Client: The target is a TetR family transcriptional regulator from Bacillota.

Target sequence: MKHKNVTNEMIRDYVVEALLILMHTKDYNNITIGQITEKAGVNRSTYYRNFDSKEDIIRRFYARLLEKSLDSMDENVKASTRSYLRVHFNTFYEKKDELLLIHKAGLSYLLLDVLNMIFIDKQHLEHDFIKEISVYYHTGGIFNSFLLWFEKGMSISPDDFASICAEIYPSEKKPMLPILLQKKNK

Starting minibinder sequence: MSSPISPRAVRQDPEFRAMLRRLGLDPDEPRMDALAEDYFDYLENGGPDDFDPGVIALAILADRRERAAA

Folding the sequences together gives this model.
């Protein structure tokens, strides 16, 4: 059944939900676009307008989590590494079951694509290679920290995980490697 | 993101690609771009999406051959 008078954002969310539901009972590689669209209640052309591949559906899931956590932050939270990480990790923790499902399917690498897309401003880094490599290094470290958390079944609470990560990162007073993952000059 | 998503998404659909192979066609040939575009347009114009995508693609190709032969 098709959804009338819905926004493209809602359609994308229906497709994400459908894929995640199907992954509970089916191997990811065996899930077809037809099965996803039928479950989501959208036609196949609507899928083609919104996604290049099944992997793009997973990227959409991660992007929505990061956008949700960023949108929930005020400037005081963004100024503190610990508070910043706490918001992100608690937002992710709300979707623990889905994140572990994706991890078990071998798809967690797609989170790096999304982190790079959201947090790396290539235009502002074009002429500063040291800053550019620092941002990629930091983003990679955060990504690998998520992988470890997923591999451990996210058994460490998000608050404890944020506290540990905040203690490991370099001091803001000497920012050879940026500590905060946030967009600059938005 | 230089290309429209629609034709690329159709070409990447494993069901569409599998049907092309069943018909003896190579899904990676450049002429498949036009076929993918035609299939997308068919769906957008009310074509049934519970139908086998490859059967629809074959029908579109057959119609084109008839028109070209006239």
């Amino acid at each position: 059944m098709k959804h009338k008078n819905v926004t493209n954002e809602m359609i994308r969310d229906y497709v994400v939900e459908a894929l995640l539901i199907l992954m509970h009972t089916k191997d990811y590689n065996n899930i077809t676009i037809g099965q996803i669209t039928e479950k989501a209640g959208v036609n196949r052309s609507t899928y083609y307008r919104n996604f290049d591949s099944k992997e793009d559906i997973i990227r959409r899931f991660y992007a929505r989590l990061l956008e949700k956590s960023l949108d929930s932050m005020d400037e005081n939270v963004k100024a503190s590494t610990r508070s910043y990480l706490r918001v992100h990790f608690n937002t992710f923790y709300e979707k623990k079951d889905e994140l572990l499902l994706i991890h078990k399917a071998g798809l967690s690498y797609l989170l790096l694509d999304v982190l790079n897309m959201i947090f790396i401003d290539k235009q502002h880094l074009e002429h500063d290679f040291i800053k550019e490599i620092s941002v990629y290094y930091h983003t990679g470290g955060i990504f690998n920290s998520f992988l470890l958390w997923f591999e451990k079944g996210m058994s460490i609470s998000p608050d404890d995980f944020a506290s540990i990560c905040a203690e490991i990162y370099p001091s803001e007073k000497k920012p050879m490697l940026p500590i905060l993952l946030q967009k600059k000059n938005k | 993101m230089s290309s429209p998503i629609s034709p690329r998404a159709v070409r990447q659909d494993p069901e569409f690609r599998a049907m092309l192979r069943r018909l003896g066609l190579d899904p990676d040939e450049p002429r498949m771009d036009a076929l993918a575009e035609d299939y997308f347009d068919y769906l957008e114009n009310g074509g049934p999406d519970d139908f086998d995508p490859g059967v629809i693609a074959l029908a579109i190709l057959a119609d084109r051959r008839e028109r070209a032969a006239a």

Consultant: Every structure and change in binding here is a prediction, not a measurement.

Client: In your view, is the binder variant with Ser6 to Ile and Gln12 to His a gain or a loss?

Consultant: A predicted loss. Both positions are in the binder's first helix, where Ser6 grazes the target's Tyr48 and Arg49, and Gln12 grazes its Asp52. The variant cannot be placed reliably on the target, so its contacts are unknown, and this pair alone cannot show which mutation hurts.

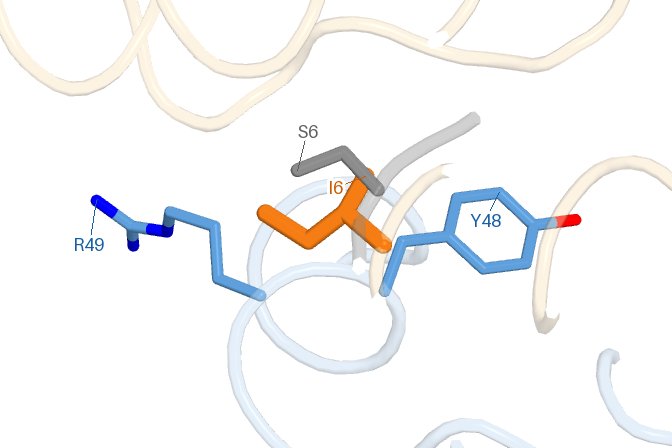
Binder Ser6 to Ile beside target Tyr48 and Arg49, with the old side chain gray, the new one orange and target residues blue. Dashes in these pictures mark polar contacts in a single prediction; the text goes by what most predictions agree on, which may be fewer bonds.

Client: Which way does predicted affinity move with Gln12 to His alone?

Consultant: Downward, as modelled. A flexible amide at the edge of target Asp52 becomes a stiffer ring, with no dependable structure to explain the cost. This mutation could account for the previous loss as well.

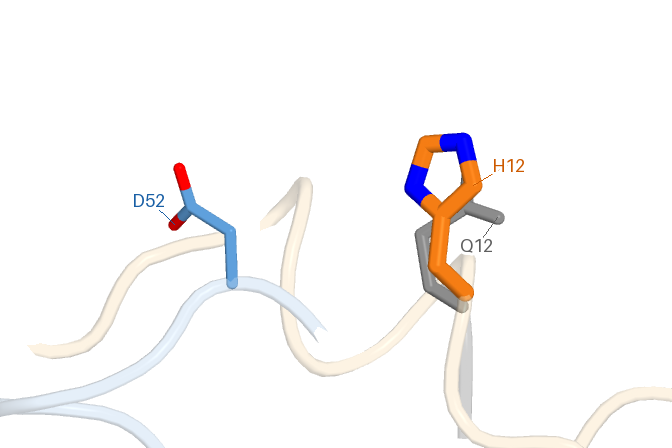
Binder Gln12 to His beside target Asp52.

Client: True or false: Arg8 to His with Glu15 to Asp is predicted to bind less tightly than the current lead, the starting design.

Consultant: False; computed binding is roughly equal, so the lead stays. In the binder's first helix, Arg8 forms a salt bridge with target Asp52. In its second, Glu15 rests against target Thr32, hydrogen-bonds to the backbone of target Gly34 and pairs with target Arg44. Asp keeps the negative charge and His can still donate a hydrogen bond, which may explain the tolerance, though their placement is uncertain.

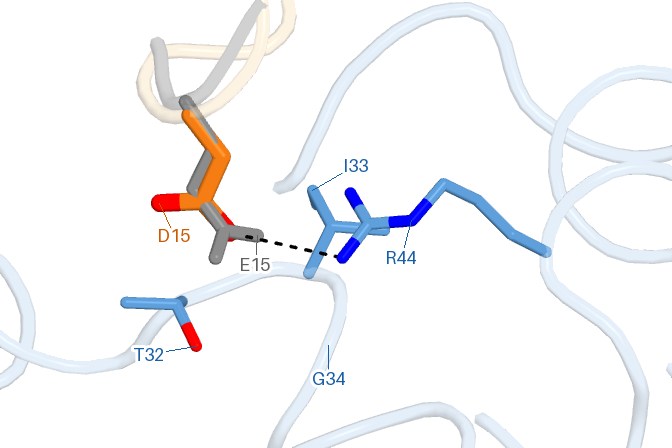
Binder Glu15 to Asp with target Thr32, Ile33, Gly34 and Arg44.

Client: Is weaker binding expected from Ile5 to Arg?

Consultant: Yes, weaker binding is predicted. Ile5, in the binder's first helix, only skims the target's Tyr48, Arg49 and Asp52. Where the arginine settles is unclear, but a positive charge near target Arg49 may be unwelcome.

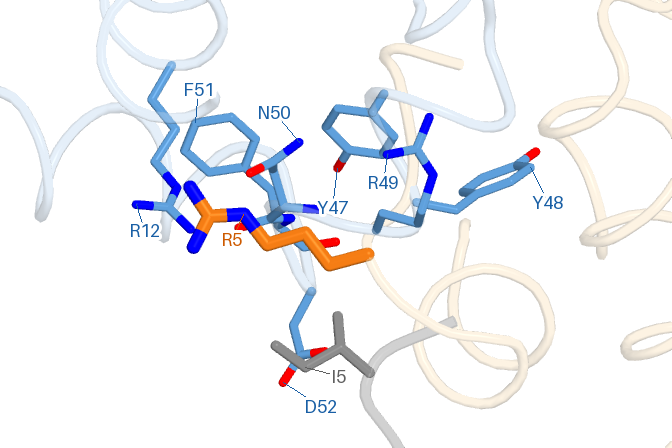
Binder Ile5 to Arg, overlaid on the earlier pose, near target Tyr48, Arg49 and Asp52.

Client: Do Asp13 to Trp and Asp49 to Glu together raise computed affinity?

Consultant: No, they reduce predicted affinity. Both lie in binder loops. Asp13 sits against the target's Ile33 and Tyr48, hydrogen-bonds to that tyrosine and forms a salt bridge with target Arg44. Binder Asp49 touches target Asn43 and hydrogen-bonds to the backbone of target Arg44. The new geometry is unresolved. Trp removes a charge and adds bulk, while the longer Glu might overshoot its partner, so either could be responsible.

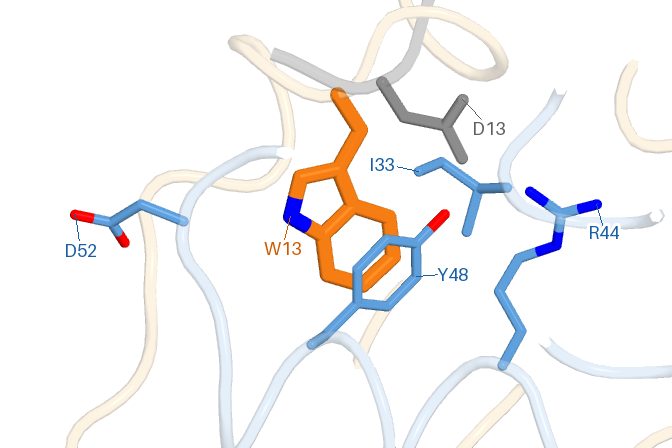
Binder Asp13 to Trp, overlaid on the earlier pose, with target Ile33, Arg44, Tyr48 and Asp52.

Client: Is Ser3 to Arg a gain or a loss for predicted binding?

Consultant: Seemingly a loss, as modelled. Ser3 lies in a binder loop with no lasting hold on the target, and the variant has no trustworthy placement. The contacts do not explain this result.

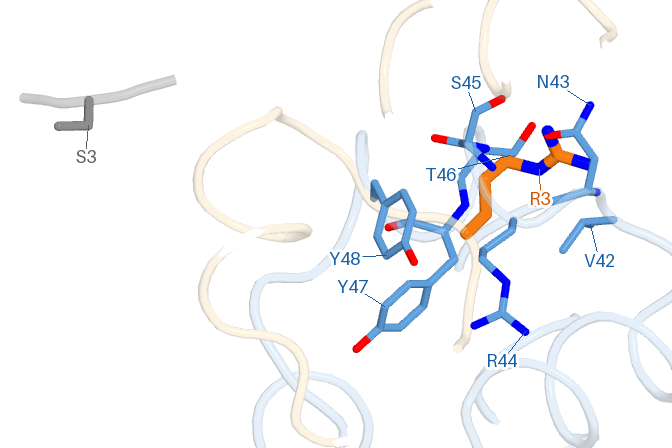
Binder Ser3 to Arg, overlaid on the earlier pose, with the target stretch from Val42 to Tyr48.

Client: Where does modelled affinity go with Ile5 to Gln plus Val55 to Glu?

Consultant: Downward, in the prediction. Binder Ile5 is at the fringe of the interface, and Val55, in the binder's fourth helix, makes no consistent target contact. Both hydrophobic side chains become polar, which might disturb the binder's own packing, but there is no reliable complex to support that or a way to divide the blame.

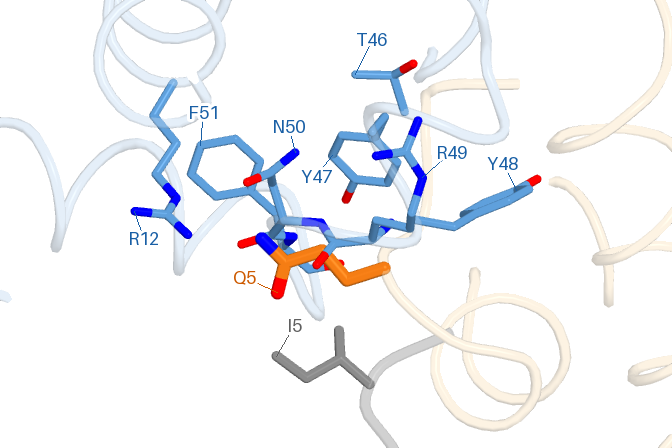
Binder Ile5 to Gln, overlaid on the earlier pose, near target Tyr47, Tyr48 and Arg49.

Client: True or false: Ser6 to Ile with Asp63 to Glu is expected to bind less tightly than the current lead.

Consultant: False; it is predicted to bind more tightly, and both mutations carry forward. Binder Ser6 brushes the target's Tyr48 and Arg49, whereas Ile brushes only the tyrosine. Position 63, in the binder's fourth helix, has no persistent target contact as either Asp or Glu. Glu generally suits helices better, so a steadier fold is possible, but the contacts reveal no cause and neither mutation is tested alone.

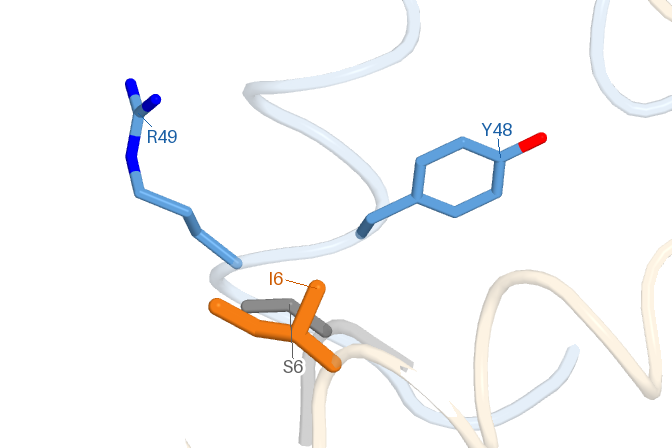
Binder Ser6 to Ile beside target Tyr48 and Arg49.

Client: Is Val10 to Pro predicted to bind less well than this new lead?

Consultant: Yes, much weaker binding is expected. Val10, in the binder's first helix, presses against target Tyr48. Proline lacks the backbone hydrogen that a helix uses for bonding, so it may distort the segment facing that ring. No clear bound arrangement emerges for the variant.

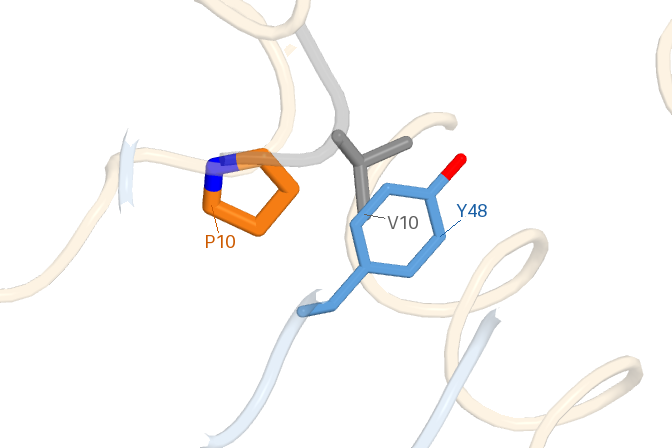
Binder Val10 to Pro, overlaid on the earlier pose, beside target Tyr48.

Client: Is Asp13 to Ser with Tyr39 to Phe a gain in predicted affinity?

Consultant: No, computed affinity falls sharply. Ser cannot reproduce the salt bridge from binder Asp13 to target Arg44. Tyr39, in the binder's third helix, leans on target Tyr48 in the current lead, and Phe keeps its ring but drops the hydroxyl. The lost charge is my main suspect, although the mutations come together and their contacts are undetermined.

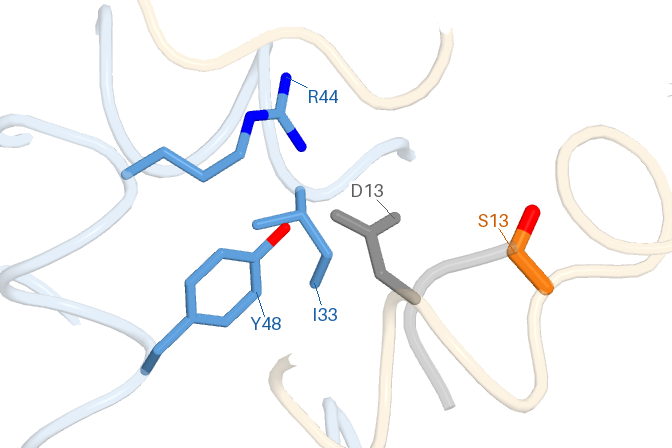
Binder Asp13 to Ser, overlaid on the earlier pose, with target Ile33, Arg44 and Tyr48.

Client: Would you call Gln12 to Phe with Tyr39 to Leu a gain or a loss?

Consultant: A large predicted loss. Binder Gln12 now lightly touches the target's Asp52 and Ser53, a polar patch where Phe could offer no side-chain hydrogen bond. Leu at binder position 39 removes an aromatic neighbor of target Tyr48. Either might matter, and the variant's fit remains unsettled.

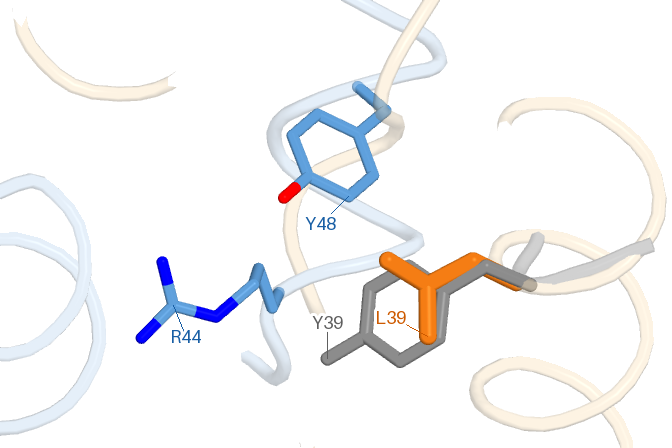
Binder Tyr39 to Leu, overlaid on the earlier pose, with target Arg44 and Tyr48.

Client: Which direction does predicted affinity take with Val10 to Tyr and Phe40 to Trp?

Consultant: Downward, as computed. Binder Val10 meets target Tyr48, while Phe40, in the binder's third helix, lies across the target's Ser45, Tyr48 and Arg49. Both replacements are larger, so crowding around that tyrosine is plausible, though neither can be positioned with confidence.

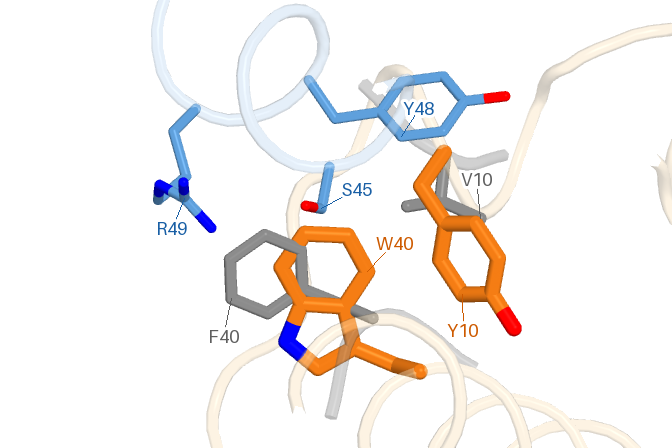
Binder Phe40 to Trp and Val10 to Tyr with target Ser45, Tyr48 and Arg49.

Client: True or false: the Pro53 to Ile variant is predicted to bind less tightly than the current lead.

Consultant: False; modelled binding is far tighter, and the mutation joins the lead. Neither Pro nor Ile at this site in the binder's fourth helix engages the target steadily, and binder Leu43 even loses its contact with target Ser45. The interface therefore does not explain the gain. Replacing proline may improve the helix or its packing within the binder.

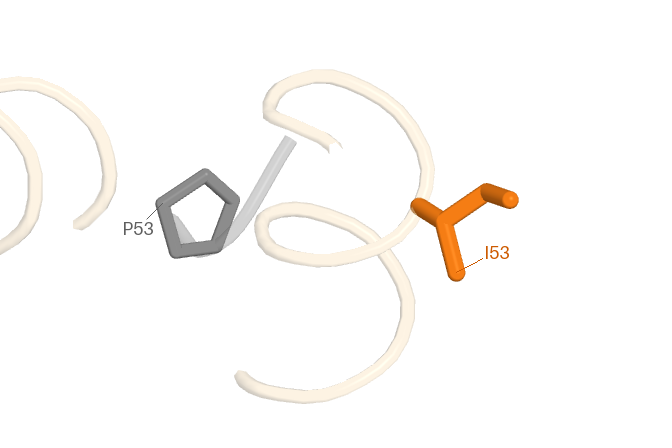
Binder Pro53 to Ile, with the old binder laid onto the new pose and no target residue close enough to draw.

Client: Is weaker binding expected with Glu15 to Ser?

Consultant: Yes, far weaker binding is predicted. Binder Glu15 reaches the target's Thr32, Gly34 backbone and Arg44. Serine's contacts are uncertain, but it is short and neutral. Since Asp is tolerated here in an earlier paired variant, negative charge probably matters more than exact length.

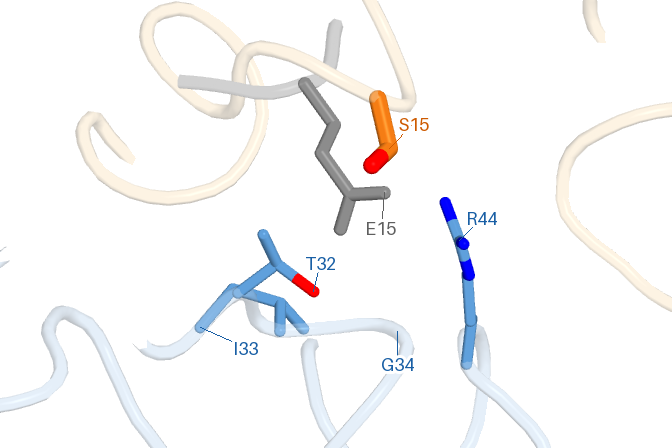
Binder Glu15 to Ser with target Thr32, Ile33, Gly34 and Arg44.

Client: Is Arg8 to Asn a predicted gain-of-affinity mutation?

Consultant: No, it greatly reduces expected affinity. The variant has no convincing placement, and short, neutral Asn cannot replace the salt bridge from binder Arg8 to target Asp52. Charge may not be the whole story, because His, often neutral too, is tolerated alongside Glu15 to Asp in the starting design.

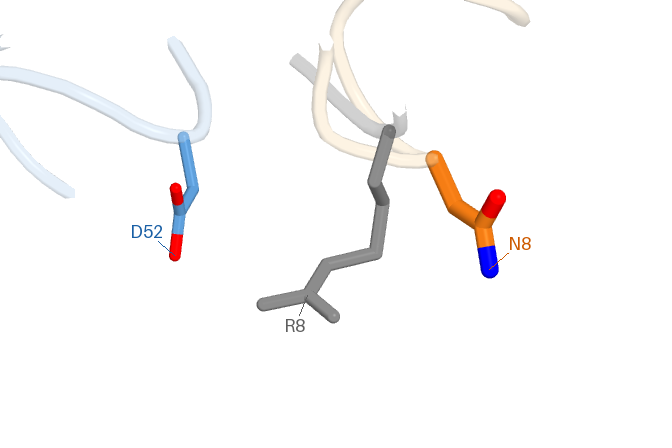
Binder Arg8 to Asn beside target Asp52.

Client: Is Asp13 to Ser combined with Glu44 to Trp a gain or a loss?

Consultant: A heavy loss, by prediction. Glu44, in the binder's third helix, touches and hydrogen-bonds to target Ser45 and forms a salt bridge with target Arg49. With binder Asp13 also replaced, the target's Arg44 and Arg49 each presumably lose an acidic partner. The resulting arrangement is unknown, as is each mutation's share.

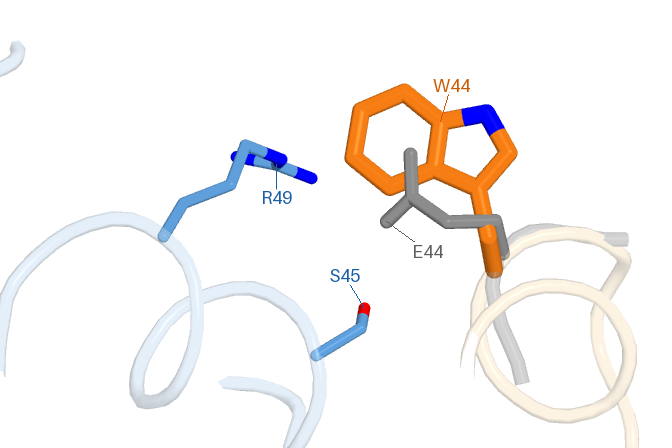
Binder Glu44 to Trp, overlaid on the earlier pose, with target Ser45 and Arg49.

Client: How does computed affinity move with Val10 to Met and Glu15 to Tyr?

Consultant: Steeply downward, as modelled. Met puts a longer side chain where binder Val10 meets target Tyr48, and Tyr removes the charge that binder Glu15 offers target Arg44. The latter would echo the serine result at that position, but without a firm structure or separate variants, Met may contribute too.

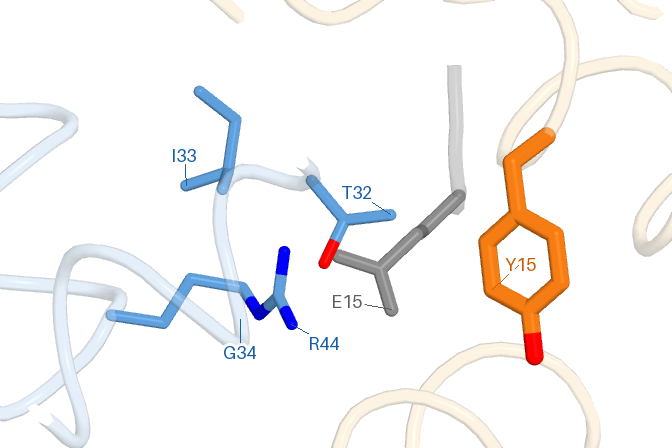
Binder Glu15 to Tyr, overlaid on the earlier pose, with target Thr32, Ile33, Gly34 and Arg44.

Client: True or false: Gln12 to His with Ile60 to Ala is expected to bind less tightly than the current lead.

Consultant: False; tighter binding is predicted, and both mutations are kept. Where binder Gln12 only skims the target's Asp52 and Ser53, His hydrogen-bonds to the backbone of that aspartate. Binder Ala9 also gains a backbone hydrogen bond to it. Position 60, in the binder's fourth helix, has no stable target contact before or after. The new bonds may help, yet Gln12 to His alone is a predicted loss in the starting design. Its effect may depend on the intervening mutations, or Ile60 to Ala may supply the gain.

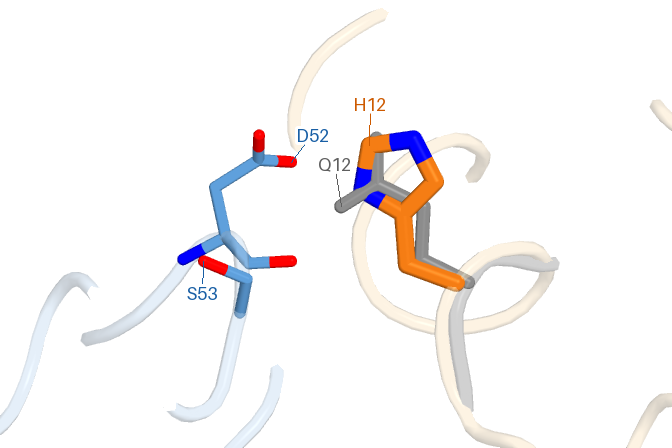
Binder Gln12 to His with target Asp52 and Ser53.

Client: Which design is best overall?

Consultant: That last variant, which is predicted to bind far better than the start. It carries Ser6 to Ile, Gln12 to His, Pro53 to Ile, Ile60 to Ala and Asp63 to Glu, and its interface is modelled with confidence.

Final sequence: MSSPIIPRAVRHDPEFRAMLRRLGLDPDEPRMDALAEDYFDYLENGGPDDFDIGVIALAALAERRERAAA

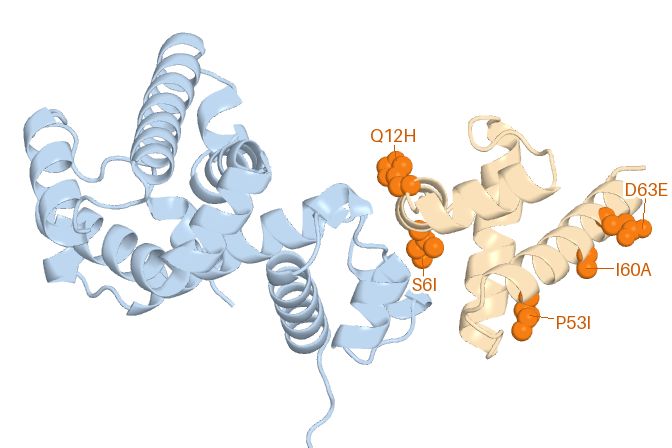
The whole final complex, with the target pale blue, the binder pale orange and side chains that differ from the start as orange spheres.

Client: What does this target want from a binder?

Consultant: The predictions favor close hydrophobic packing around target Tyr48, supplied by the binder's Ala9, Val10, Phe40 and Leu43, surrounded by complementary charges. The binder's acidic Asp13, Glu15 and Asp49 all pair with target Arg44 in the final design, and binder Glu44 pairs with target Arg49. Target Asp52 takes a long, positive side chain from binder Arg8 and, in this background, a hydrogen bond from binder His12.

They disfavor variants that remove the acid at binder positions 13 or 15, put Asn at 8, make 5 polar, put proline at 10 or add bulk around target Tyr48. Every predicted gain includes a mutation in the binder's fourth helix, most clearly Ile at 53. The favored approach is thus to preserve the hydrophobic center and its charged rim while exploring the fold that supports them.